# Mutating a minibinder against a YdhG-like protein

The starting design was a 66-residue minibinder that rested its first and third helices against a YdhG-like domain-containing protein from Aeromicrobium. All structures and binding effects here were computed, and none was measured in a laboratory.

Target sequence: MDTDRNDDGPPAPETVEDYITAMPSYDVAPRLVQMRATLRAALPDAEEVLSHGLPAYRQHGVVVVQFSGHDDWTALHVFPPGPVLTRFAEALQPHAVARTAIRFSLDEPLPTALVHDIAVFRLGEAAAYAARKRERR

Starting binder: QNLFDFDFDKPPDTLESVFEQIETIRREAKSREELRERLEEFLEKVREKYPEHAENVEMVVEYVLQ

The two are predicted to dock like this:
Amino acid sequence: MDTDRNDDGPPAPETVEDYITAMPSYDVAPRLVQMRATLRAALPDAEEVLSHGLPAYRQHGVVVVQFSGHDDWTALHVFPPGPVLTRFAEALQPHAVARTAIRFSLDEPLPTALVHDIAVFRLGEAAAYAARKRERR
Amino acid sequence: QNLFDFDFDKPPDTLESVFEQIETIRREAKSREELRERLEEFLEKVREKYPEHAENVEMVVEYVLQ
Repeated sequence: MDTDRNDDGPPAPETVEDYITAMPSYDVAPRLVQMRATLRAALPDAEEVLSHGLPAYRQHGVVVVQFSGHDDWTALHVFPPGPVLTRFAEALQPHAVARTAIRFSLDEPLPTALVHDIAVFRLGEAAAYAARKRERR
Repeated sequence: QNLFDFDFDKPPDTLESVFEQIETIRREAKSREELRERLEEFLEKVREKYPEHAENVEMVVEYVLQ
């Protein structure tokens, strides 16, 4: 008889490596490795953490980007999404976007240059926010 | 005042639900003054309940109020 997983569930991941290793889909984990490598290269000074269970990159006191794995896609999470969606509108045409999440189908290669450039753009937004916060007194 | 559809009793697992609430406030507010008031009220609740998100939410509120 099927029992609820709350009794036997594995412990929650504590690192981004643990998150990726825990992925049940054979196909998504290699794409998350690729996503992680791309984001680490784009954000060499960011702190890599899990933020409420999702991989996150923090710099300038904020989350710059997050990512996640799903059965048939990976997602890059951007917050706020509007400036990214405007700046990268043409490159994002083939990808599904759900408010703050840009979804990359496993049916296509991960567009690592686009992921890199989005992360750098978000870092610029985070840096501008930090500068404004320092000056608003 | 039922300005928030956001469940402050559950921590969010992404910032998407925070963004959705901010967008709801933006759509419903009838003036710039009401928008600022509601967004600042929401941000204060986030600071109280989810301090780990407060800086990101402040950044988005600033973006919306520009």

On binder helix 1, Leu15, Val18 and Phe19 gathered around target Phe79, while Glu16 and Glu20 lay against target Arg99. On helix 3, Asn56 hydrogen-bonded to the target's backbone, and Glu58, Met59 and Glu62 leaned on target Tyr129.

## The beginning of helix 3

The first variant, E52F, replaced a glutamate hydrogen-bonded to target His52. It came out ahead in the prediction and became the running best. The ring reached target Val49, Ser51, Arg58 and Val63, and this broader contact probably helped.

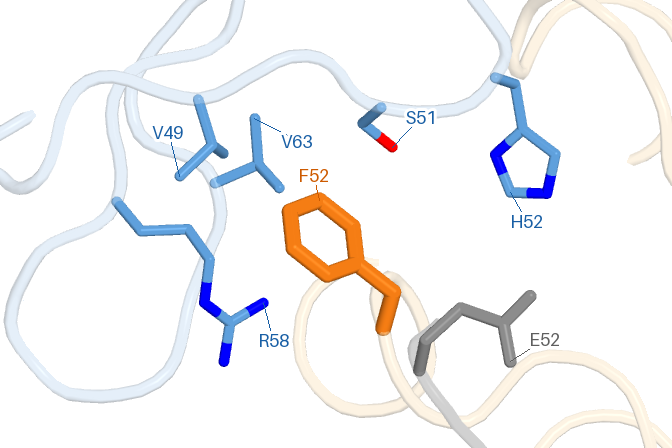
E52F near target His52, Arg58 and Val63, with the old side chain gray, the new one orange and target residues blue. Only one of the repeated predictions is pictured each time, with dashes for its possible hydrogen bonds; the description keeps to bonds found in a majority of the models.

E55T shortened a residue that touched target Val62, hydrogen-bonded to Tyr129 and formed a salt bridge with Lys133. Predicted affinity increased, and the mutation was kept. Threonine gave up those polar bonds but still met target Val62 and Tyr129, suggesting that a compact side chain suited the spot.

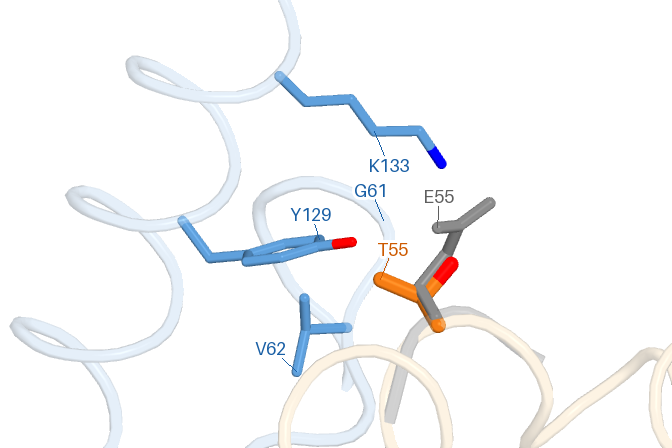
E55T beside target Val62, Tyr129 and Lys133.

N56F removed an amide hydrogen-bonded to the backbone of target Val63 and Phe79. It was predicted to be severely damaging, and the binder could not be placed reliably. A bulky ring probably could neither fit there nor satisfy those backbone groups.

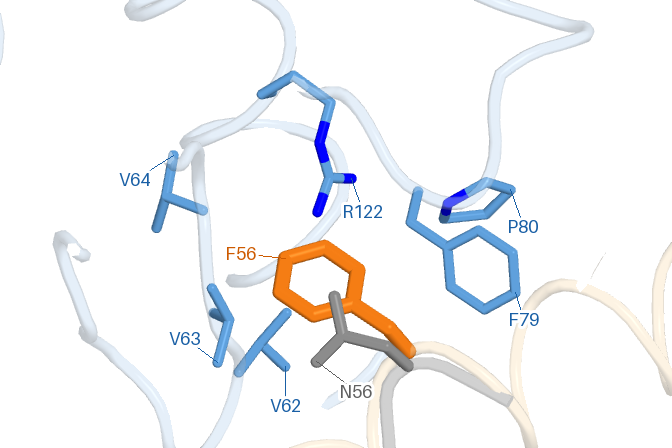
N56F laid onto the earlier pose, near target Val63 and Phe79.

## Around target Arg99 and Tyr129

E23D altered a helix 1 residue with no lasting target contact. The change was predicted to be tolerated but was not kept. Aspartate formed a salt bridge with target Arg99, which brought no clear benefit.

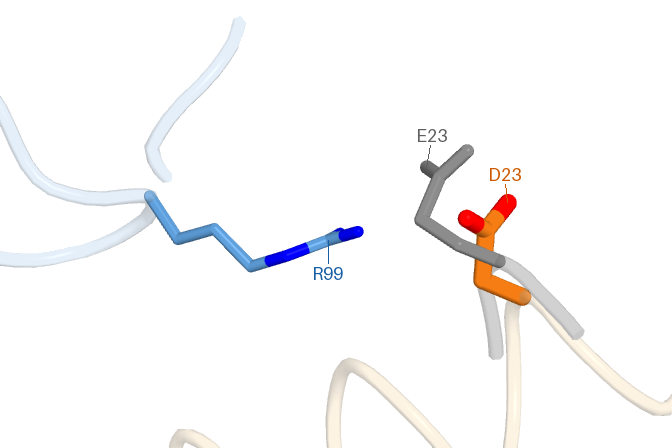
E23D beside target Arg99.

E20D and E58W changed glutamates that paired with target Arg99 and Lys133 respectively, the latter also hydrogen-bonding to target Tyr129. Predicted affinity decreased sharply, and no dependable pose emerged. Disrupted charge pairing or tryptophan's bulk could have been responsible, but neither mutation was tried alone.

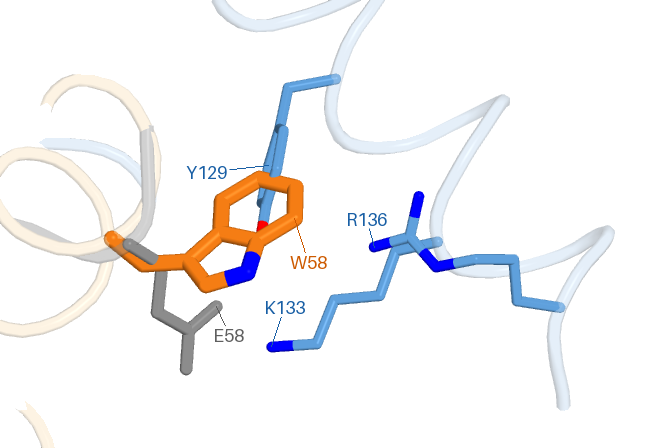
E58W laid onto the earlier pose, near target Tyr129, Lys133 and Arg136.

The next variant combined L15I, T55E and E58V. Binder Leu15 had touched target Phe79, Thr55 had met target Val62 and Tyr129, and Glu58 had bonded to target Tyr129 and Lys133. The combination came out behind in the prediction. Isoleucine retained its contact, and the polar bonds passed from position 58 to 55. Undoing the favorable E55T plausibly contributed, though the effects could not be separated.

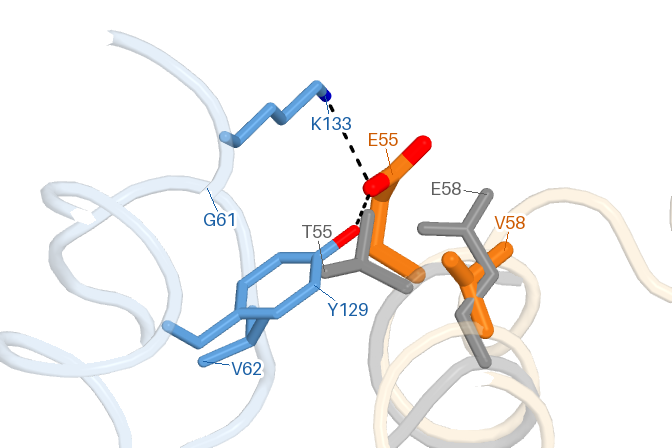
T55E and E58V near target Val62, Tyr129 and Lys133.

## The central patch and its rim

P12N changed a loop proline without a stable target contact, while its companion V60S changed a valine resting on target Phe79 and Pro80. The pair was predicted to be advantageous and joined the running best. Serine kept those neighbors and asparagine gained none, so the contacts did not explain the improvement.

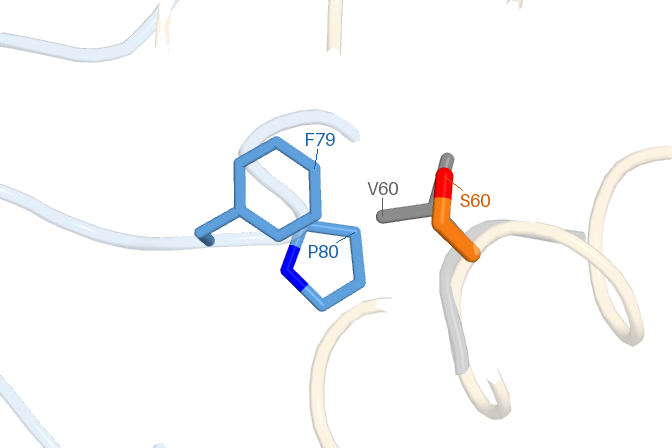
V60S beside target Phe79 and Pro80.

E20A, Y50D and M59E came together. Binder Glu20 had paired with target Arg99, Tyr50 had no regular partner, and Met59 had nestled among target Val62, Pro80, Glu125 and Tyr129. Predicted affinity decreased greatly. Alanine lost the salt bridge, Asp50 hydrogen-bonded to target His52, and Glu59 paired with target Arg122. Placing a charge in methionine's partly nonpolar niche was one plausible cost.

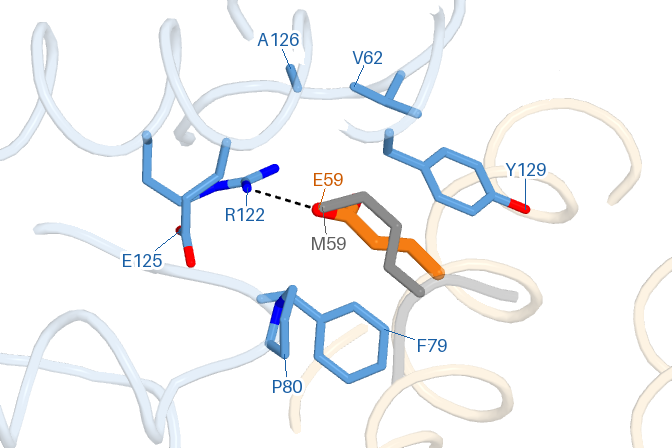
M59E among target Pro80, Arg122, Glu125 and Tyr129.

F52E took the ring away from target Val49, Ser51, Arg58 and Val63. The reversal was predicted to be tolerated, and the running best kept phenylalanine. Glutamate hydrogen-bonded to target His52 and, through its backbone, to target Arg58. The ring's earlier advantage apparently depended on the surrounding design.

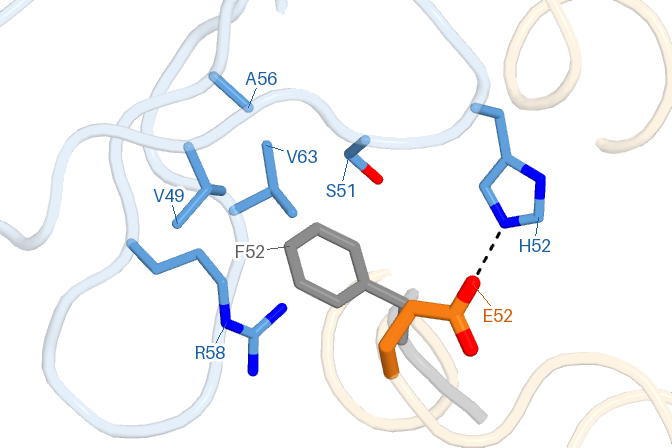
F52E near target Ser51, His52 and Arg58.

P11Q, N56D and M59W altered a loop proline by then out of steady contact, the backbone-binding asparagine, and the methionine beside target Pro80 and Tyr129. This variant came out far behind in the prediction. The binder shifted, Asp56 paired with target Arg58, and tryptophan spread to target Arg122 and Ala126. The bulkier ring or the loss of asparagine's hydrogen-bond donor may have disturbed the fit.

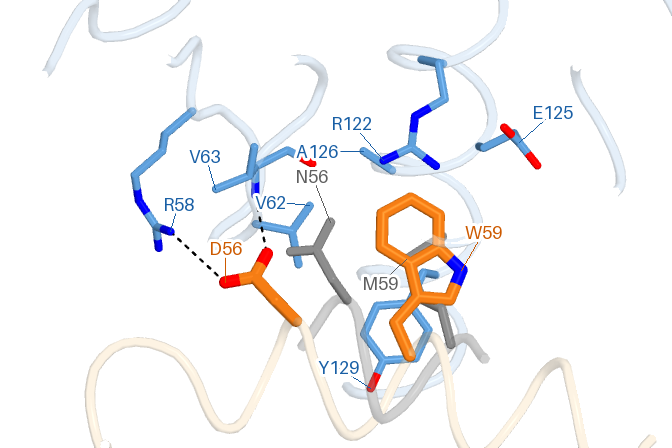
M59W and N56D near target Arg58, Val63, Arg122 and Tyr129.

N56D appeared again with F19A and Y63D. Binder Phe19 had covered target Phe79, Pro81, Arg99 and Thr100, while binder Tyr63 had touched target Pro80 and Pro83 and hydrogen-bonded to Glu125. The set was predicted to be highly damaging and yielded no trustworthy pose. Removing both rings along with the amide probably stripped away too much support.

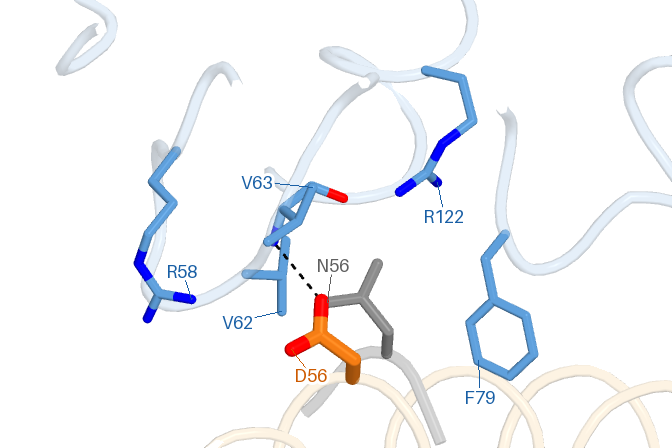
N56D near target Arg58, Val63 and Phe79.

## Helix 1 and its preceding loop

D13V and E23D changed residues without persistent target contacts, and in the same variant F52E removed the ring beside target Val49, Ser51, Arg58 and Val63. Predicted affinity increased greatly, and all three were carried forward. In a shifted pose, the Val13 backbone hydrogen-bonded to target His52, Asp23 paired with target Arg99, and Glu52 only grazed the surface. Binder Leu15 also reached target Val63, and Glu16 bonded to target His77. Since E23D and F52E had each been neutral alone, D13V or the combination probably drove the gain.

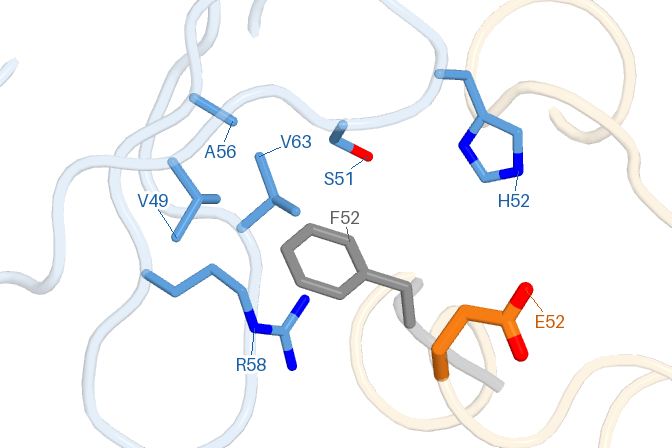
F52E beside target His52, Arg58 and Val63.

L15Y enlarged the leucine against target Val63 and Phe79, while E16S shortened a glutamate hydrogen-bonded to target Gln66 and His77. Together they came out far behind in the prediction. Tyrosine kept leucine's partners, but serine lost those hydrogen bonds, and the binder loop's bond to target His52 vanished. Either crowding or insufficient reach could have unsettled the region.

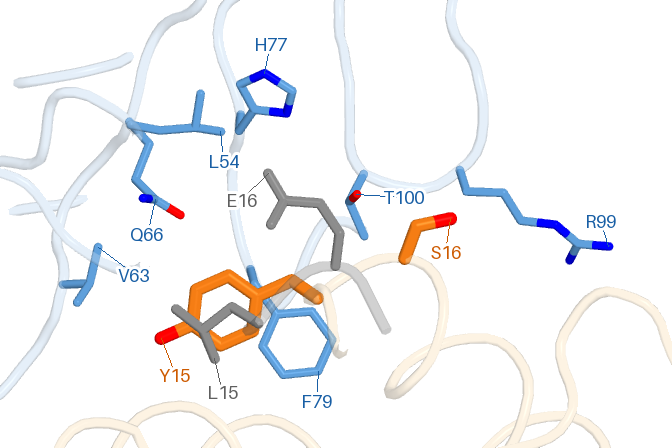
L15Y and E16S near target Val63, Gln66, His77 and Phe79.

## The C-terminal half of helix 3

M59E alone replaced the methionine lying against target Pro80, Glu125, Ala126 and Tyr129. It was predicted to be strongly damaging. Glutamate again paired with target Arg122 but sat close to target Glu125. Repulsion and the cost of burying a charge likely outweighed the salt bridge.

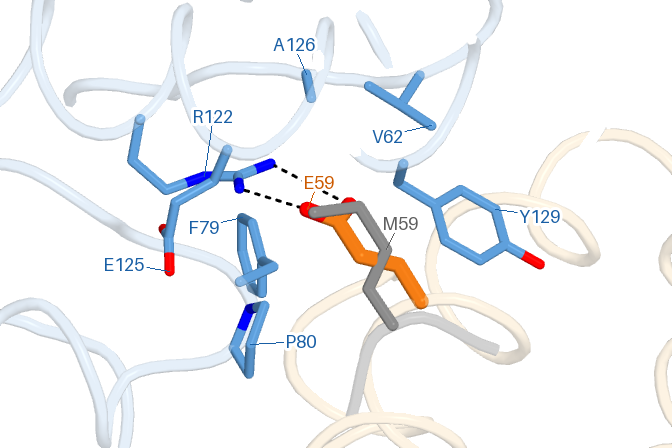
M59E beside target Arg122, Glu125 and Tyr129.

Y63W enlarged the ring lying over target Gly82 and Pro83. Predicted affinity was essentially unchanged, and tyrosine stayed. Tryptophan met the same residues, so either flat ring seemed adequate.

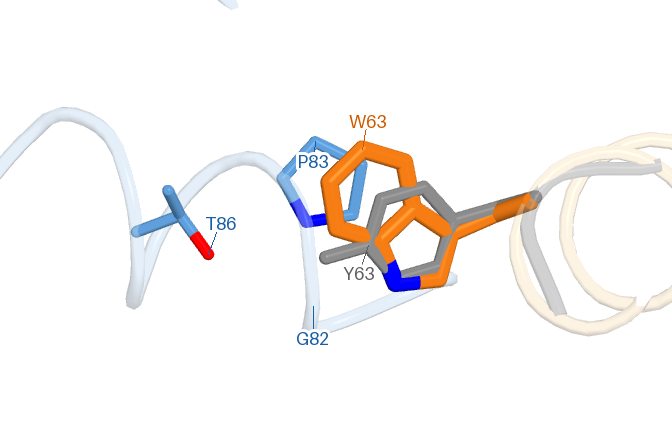
Y63W near target Gly82, Pro83 and Thr86.

## The loop beside target His52

V13E replaced the valine whose backbone hydrogen-bonded to target His52. Predicted affinity decreased steeply. Glutamate found no stable partner, binder Leu15 left target Val63, and Glu16 lost its bond to target His77. Aspartate had also lacked steady contact here, suggesting that valine favored a loop arrangement that acidic residues did not.

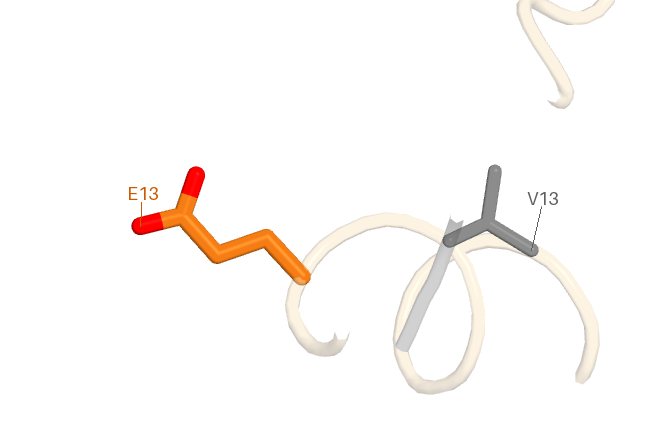
V13E, with the old binder laid onto the new pose and no target residue close enough to draw.

## The whole interface

The best design came from the D13V, E23D and F52E variant and finished far ahead of the start in the prediction. It carried P12N, D13V, E23D, E55T and V60S, with position 52 back at glutamate.

Final binder: QNLFDFDFDKPNVTLESVFEQIDTIRREAKSREELRERLEEFLEKVREKYPEHATNVEMSVEYVLQ

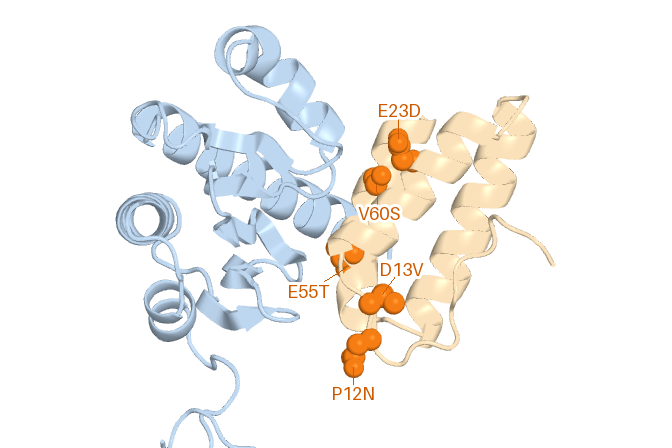
The final complex, with the target pale blue, the binder pale orange and side chains that differ from the start as orange spheres.

The predictions favored a binder that surrounded target Phe79 and Pro80 with nonpolar side chains, supplied by Leu15, Phe19 and Met59, and secured the target's backbone with a small amide at position 56. Around that center they favored valine at binder position 13, compact threonine at 55, and glutamate at 16 reaching target Gln66 and His77. The best design also set acidic residues opposite target Arg99, Arg132, Lys133 and Arg136, although their individual value was not established. Binder position 63 accepted tyrosine or tryptophan, and the preference at 52 depended on context.

The clearest things to avoid were a bulky ring at binder position 56 and a negative charge at 13 or 59, even where that charge offered a new salt bridge.